# A nanobody against immunity protein Imm1, mutation by mutation

The target is immunity protein Imm1 from Micromonosporaceae, possibly a single domain of it, and the binder is a 123-residue nanobody. Every structure and every verdict on binding here comes from computation, with no experiment behind it.

Target sequence: MTLWLCDYHGHPYALSDPEEAGRRFDEQVRAVMPHGGRGQTLTVGPAGQPVLRVDVDIDADRAAVRWLPDNSYATTPEAADTGITVYESADVGLVEIPTALVGLDTATARGLVMEYVATAQRPAGVSWIRQA

Starting nanobody: QVQLQESGGGLVQAGGSLRLSCTTSGLDLDYYFASWFRQAPGEEREFVGAITWSEGITDYADSVKGRFTISRDNAKNTFYLQMNSLKTEDTAVYYCAALRFIPSPLRERLNYWGQGTQVTVSS

Numbering is sequential along each chain and follows no antibody scheme. In the starting model, Phe33 of CDR1 rests on the target's Trp4, Cys6, Ala47 and Gly48. CDR2 lies against target Thr2, Trp4 and Pro12, while CDR3 reaches across the strands bearing target Thr43, Arg53 and Glu88. Each candidate is compared with the parent, the best design so far.

## P103D

Pro103 in CDR3 packs against target Pro50, and its backbone hydrogen-bonds to target Arg53. Aspartate here is predicted to impair binding, so the parent stays. The candidate has no reliable pose to inspect, but losing the proline ring may loosen the loop, and the new charge may clash with nearby target Glu88.

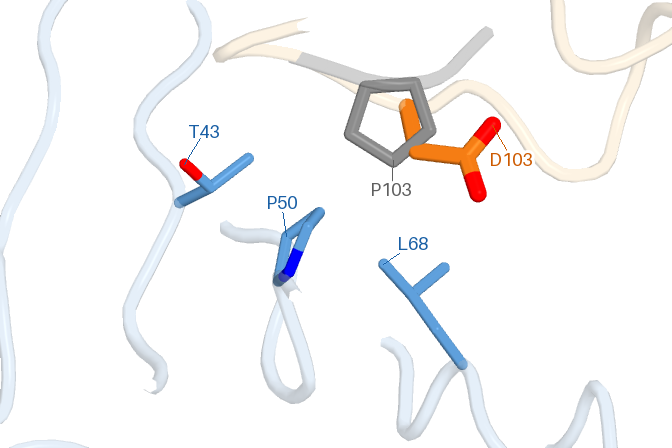
P103D near target Thr43, Pro50 and Leu68, with the old side chain gray, the new one orange and target residues blue. In every panel, a dashed line is a polar contact in that particular model; only those that persist from model to model count as bonds in the text.

## T52M and E55L

In CDR2, Thr52 leans on target Pro12, and Glu55 grazes target His11 and Pro12. The modelled interface deteriorates, and the pair is dropped. No dependable pose emerges. Methionine may be too long, or leucine may remove a useful polar group.

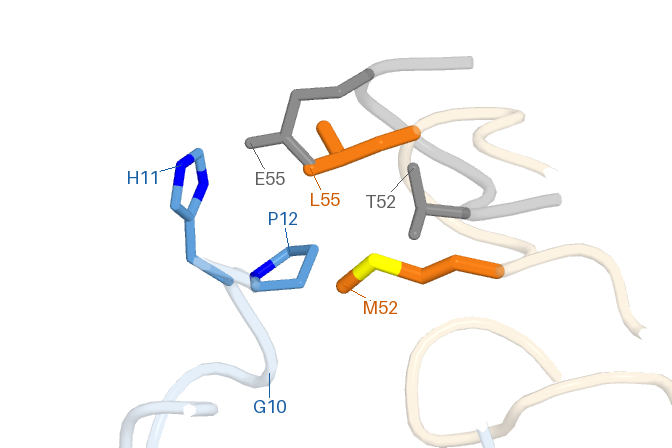
T52M and E55L beside target Gly10, His11 and Pro12.

## L99R

Leu99 in CDR3 sits against target Gly48. The mutation is predicted to be harmful and is discarded. Its placement is uncertain, though a long, positive side chain plausibly fits poorly against this tight loop.

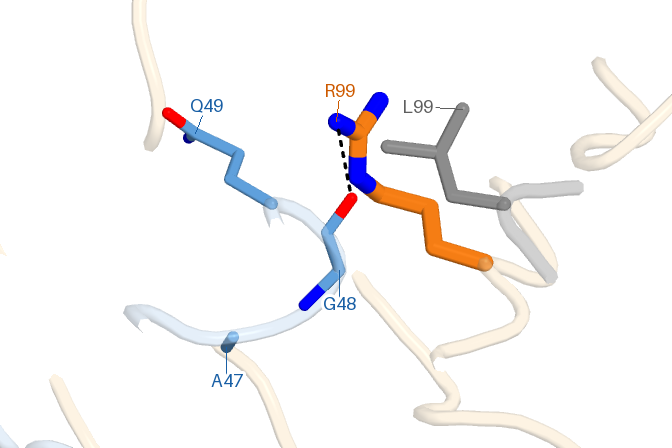
L99R beside target Ala47, Gly48 and Gln49.

## L99R and R100K

Along with Leu99 on target Gly48, this candidate changes Arg100, which forms a salt bridge with target Asp91. Predicted binding weakens, leaving the parent in place. Again the pose is unsettled. Since L99R is unfavorable alone, little can be concluded about the lysine.

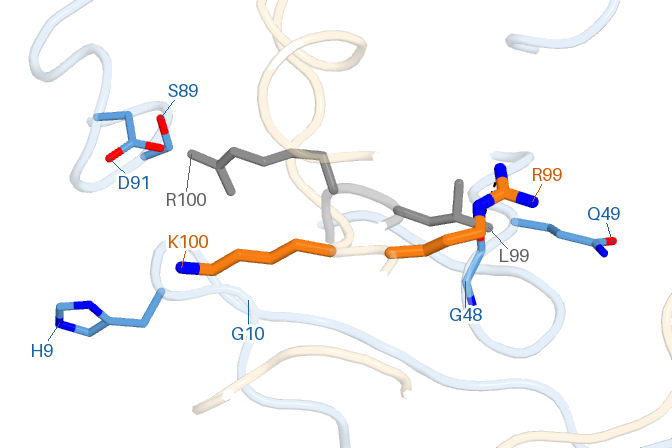
L99R and R100K near target His9, Gly48 and Asp91.

## F33D, L99I and R107G

Phe33 covers target Trp4, Cys6, Ala47 and Gly48. Leu99 also meets that glycine, and Arg107 in CDR3 brushes target Val92. The trio is predicted to impair binding and is rejected. Without a trustworthy pose, the main suspect is F33D, which puts a charge on a largely nonpolar patch, but no mutation is isolated.

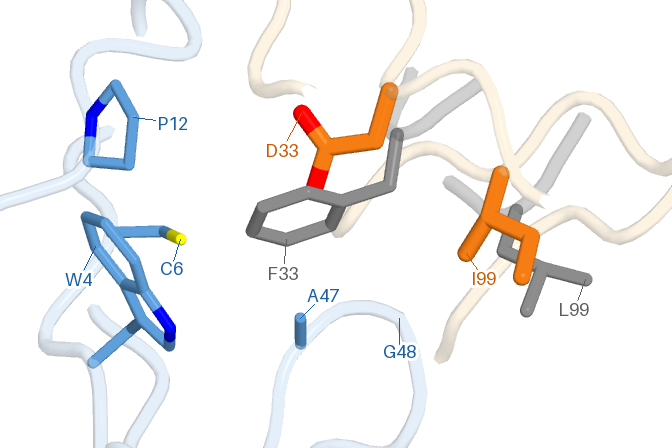
F33D and L99I, laid onto the parent's pose, near target Trp4, Cys6 and Gly48.

## L106S

Leu106 in CDR3 only skims target Val95. Serine is predicted to be helpful, and this candidate becomes the parent. Ser106 makes no lasting contact with the target, so its contacts do not explain the gain. Removing an exposed hydrophobic group may let the loop settle differently.

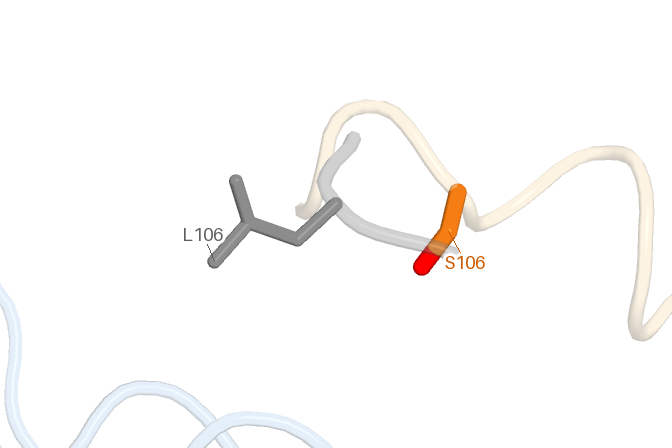
L106S, with the old binder laid onto the new pose and no target residue close enough to draw.

## F101M, I102L and L110Y

All three positions lie in CDR3. Phe101 now occupies a pocket lined by target Trp4, Cys6, Thr43 to Pro46 and Gly48 to Pro50, while Ile102 and Leu110 have no steady target partner. The modelled interface improves greatly, and all three mutations carry forward.

Met101 keeps the pocket contacts except target Pro46, Leu102 lightly touches target Thr43 and Pro50, and Tyr110 packs against target Asp91. Flexible methionine may fit the pocket more comfortably than a rigid ring, although the credit belongs to the set.

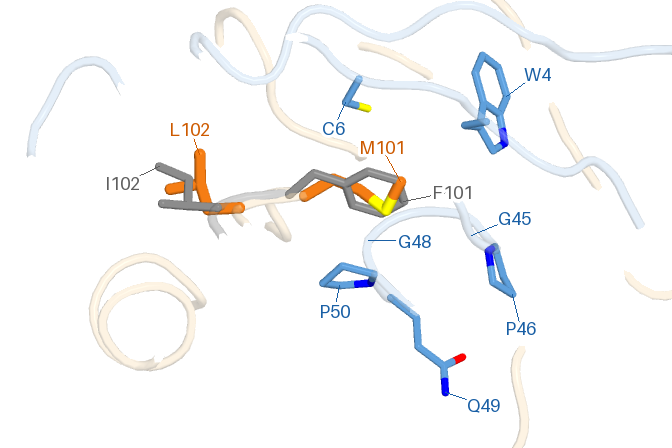
F101M and I102L near target Trp4, Cys6, Gly45 and Pro50.

## M101N and P103M

Met101 fills the pocket, and Pro103 lies on target Thr41, Thr43, Arg53 and Glu88. Together the mutations are predicted to be harmless but bring no clear gain, so the parent stays.

Asn101 gives up much of the packing and hydrogen-bonds to the backbone of target Pro46 and Gly48. Met103 keeps proline's partners, reaches target Leu68 and makes a backbone hydrogen bond to target Ser89. These additions may offset the lost packing.

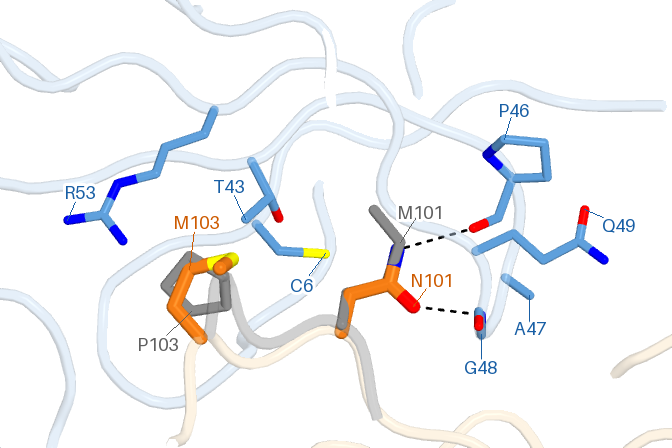
M101N and P103M near target Cys6, Pro46, Gly48 and Arg53.

## Y110A

Tyr110 rests against target Asp91. Trimming it to alanine leaves predicted binding about the same, and the parent keeps tyrosine. Ala110 has no steady target contact, and the binder's Phe33 slips off target Gly48. The tyrosine ring apparently contributes little.

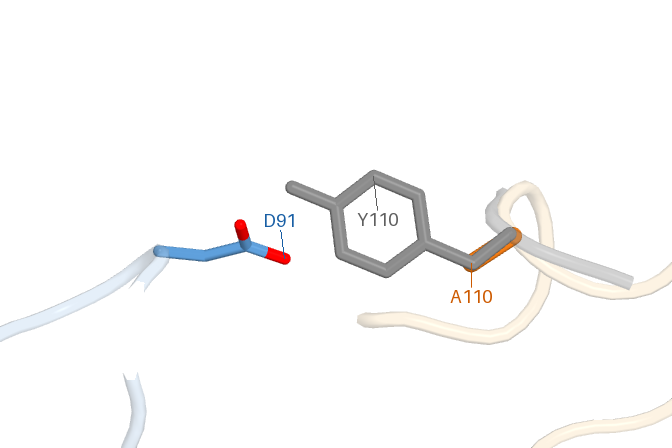
Y110A beside target Asp91.

## F33N, L102S and R107G

Phe33 spans target Trp4, Cys6, Pro12, Ala47 and Gly48. Leu102 grazes target Thr43 and Pro50, and Arg107 packs on that same proline. The modelled interface deteriorates sharply, and the candidate is dropped.

No credible pose remains. All three side chains shrink, so lost packing is a reasonable guess. Both candidates that replace Phe33 also carry R107G, which leaves those effects entangled.

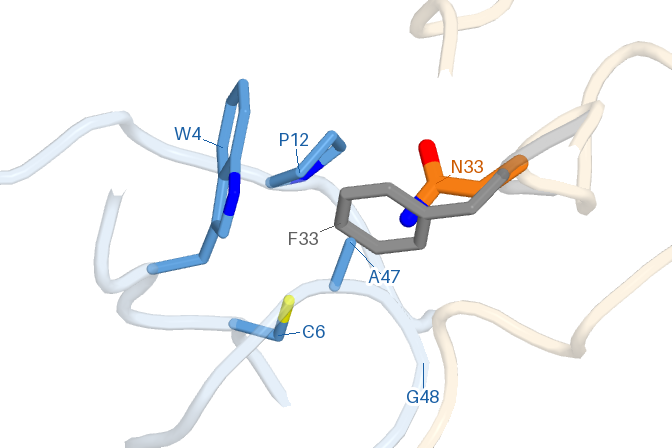
F33N, laid onto the parent's pose, near target Trp4, Cys6, Pro12 and Ala47.

## S104D and R107K

Ser104 in CDR3 just reaches target Glu88, and Arg107 lies against target Pro50. The pair is predicted to be harmless, with no advantage that would displace the parent. Asp104 brushes target Arg53, Lys107 brushes target Val92, and the binder's Arg100 loses its hydrogen bond to the backbone of target His9. These edge positions seem to tolerate some polar exchanges.

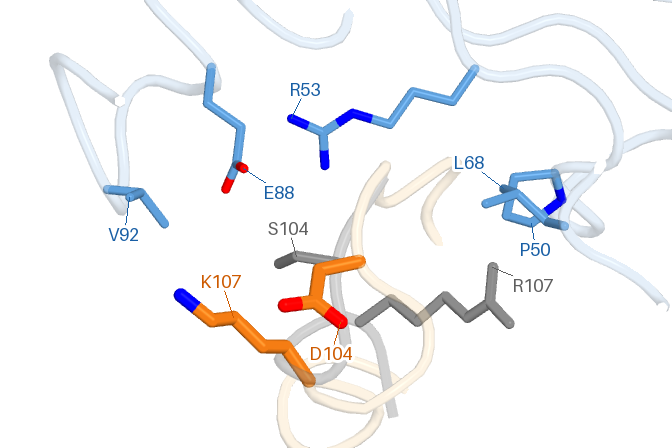
S104D and R107K near target Pro50, Arg53, Glu88 and Val92.

## Y31H and L99E

Tyr31 in CDR1 packs on target His9 and Gly10, and Leu99 on target Gly48. This pair is predicted to improve binding, and the candidate is the new parent.

His31 packs against target His9 and His11 and hydrogen-bonds to the latter, while Glu99 retains target Gly48. Elsewhere, the binder's Leu102 gains target Gly10 and Ser106 hydrogen-bonds to target Ser89 and Asp91, though some packing is lost, including Phe33 on target Cys6. The new hydrogen bonds may explain the gain, but neither mutation is tested alone.

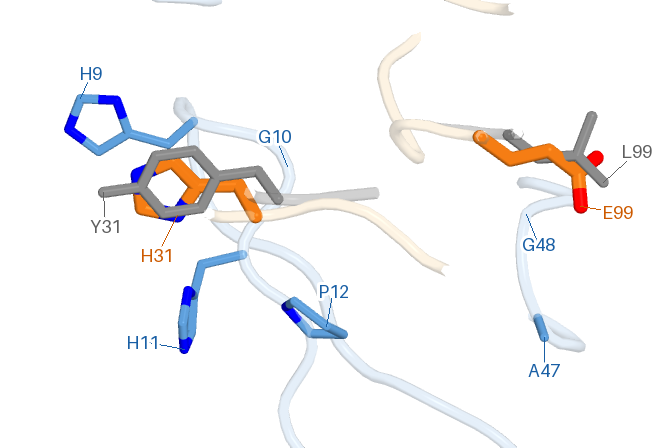
Y31H and L99E near target His9, His11 and Gly48.

## L102V

Leu102 now lies against target His9 and Gly10. Valine is predicted to impair binding severely, so leucine stays. The candidate cannot be placed with confidence. Valine is also hydrophobic, which suggests that leucine's reach or shape matters in this parent.

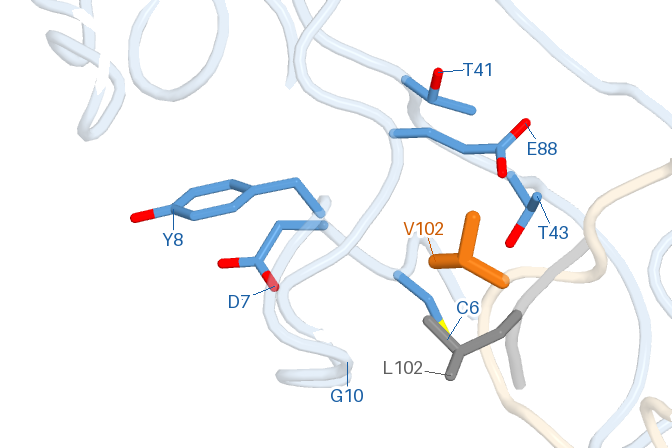
L102V near target Tyr8, Gly10, Thr41 and Thr43.

## M101W

Met101 sits in its pocket, with a backbone hydrogen bond to target Thr43. Tryptophan is predicted to be very harmful and is not kept.

Trp101 still occupies the pocket but loses target Thr43 and Gly48, and the binder's Phe33 and Glu99 also come away from that glycine. Because phenylalanine, methionine and asparagine are all accommodated in earlier designs, the larger ring system probably wedges the surfaces apart.

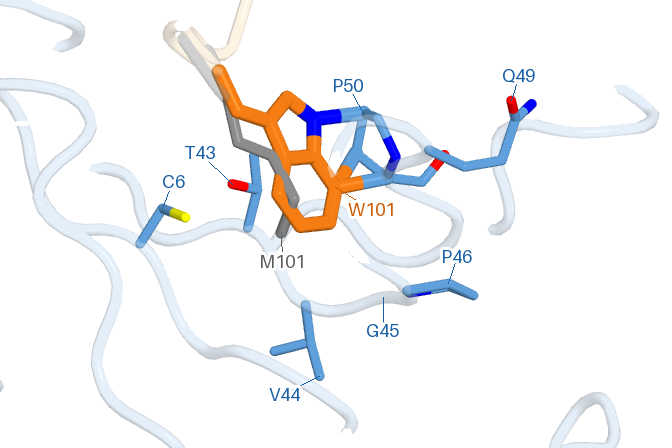
M101W among target Cys6, Thr43, Gly45, Pro46 and Pro50.

## Y110R

Tyr110 packs against target Asp91. With arginine, the modelled interface deteriorates markedly, and the parent stands.

Arg110 finds no steady target partner. Instead, the binder's Arg100 forms a salt bridge with target Asp91, while His31 loses its hydrogen bond to target His11 and Leu102 leaves target Gly10. Alanine was tolerated in the previous parent, so the likelier problem is adding positive charge to an arginine-rich loop.

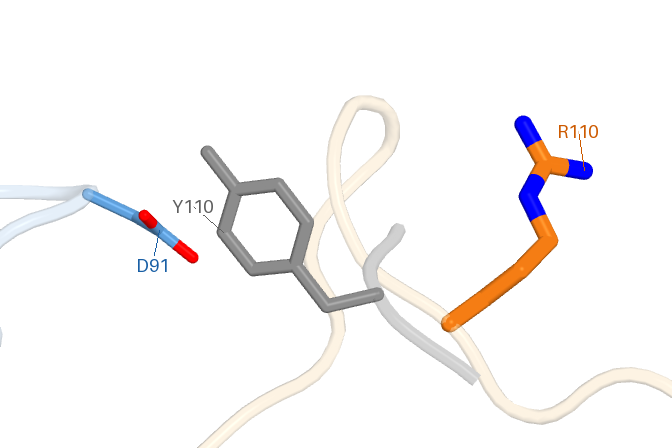
Y110R beside target Asp91.

## E55H and R107Y

Glu55 hydrogen-bonds to target His11. Arg107 hydrogen-bonds to the backbone of target Gly48 and packs on target Pro50. Predicted binding falls steeply, and neither mutation is retained.

His55 has no lasting target contact, and Tyr107 keeps only the packing on target Pro50. The binder's His31 also loses its hydrogen bond to target His11. These missing polar links probably matter, though the blame cannot be divided between the mutations.

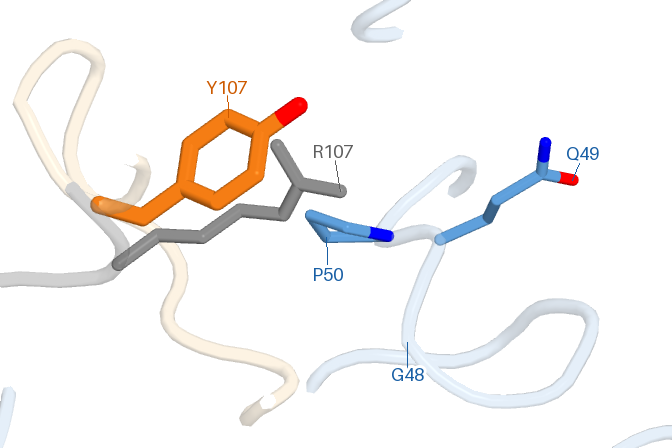
R107Y beside target Gly48, Gln49 and Pro50.

## What this target wants from a binder

The best design carries Y31H, L99E, F101M, I102L, L106S and L110Y. Its modelled interface is confident, and it is predicted to bind far better than the start.

Final nanobody: QVQLQESGGGLVQAGGSLRLSCTTSGLDLDHYFASWFRQAPGEEREFVGAITWSEGITDYADSVKGRFTISRDNAKNTFYLQMNSLKTEDTAVYYCAAERMLPSPSRERYNYWGQGTQVTVSS

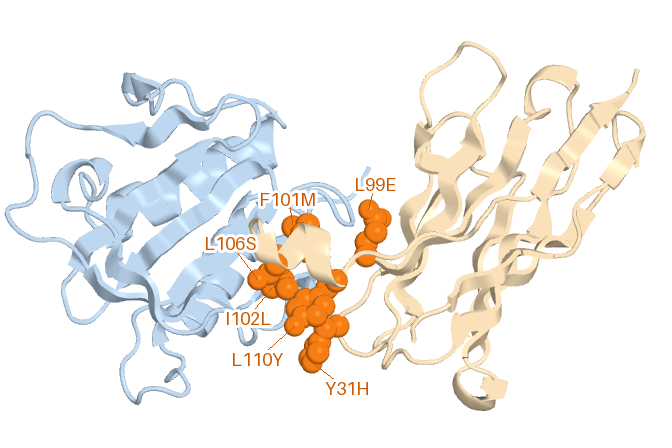
The final complex, with the target pale blue, the binder pale orange and side chains that differ from the start as orange spheres.

At the center, the predictions favor fitted hydrophobic side chains: Met101 in the pocket between target Trp4, Cys6, Thr43 and Pro50, and Leu102 against target His9 and Gly10. Phe33 on target Trp4, Ala47 and Gly48 looks worth keeping, though it is never changed alone. Pro103 sits on target Arg53 and Glu88, where methionine is tolerated alongside M101N.

Around the rim, the predictions favor polar partners. His31 and Glu55 hydrogen-bond to target His11, and Asp59 to target Thr2. Arg100 and Arg107 reach the target backbone at His9 and Gly48, respectively, while Ser106 and Arg109 engage target Asp91.

The clearest things to avoid, each predicted to be harmful alone, are tryptophan at binder position 101, valine at 102, aspartate at 103, and arginine at 99 or 110.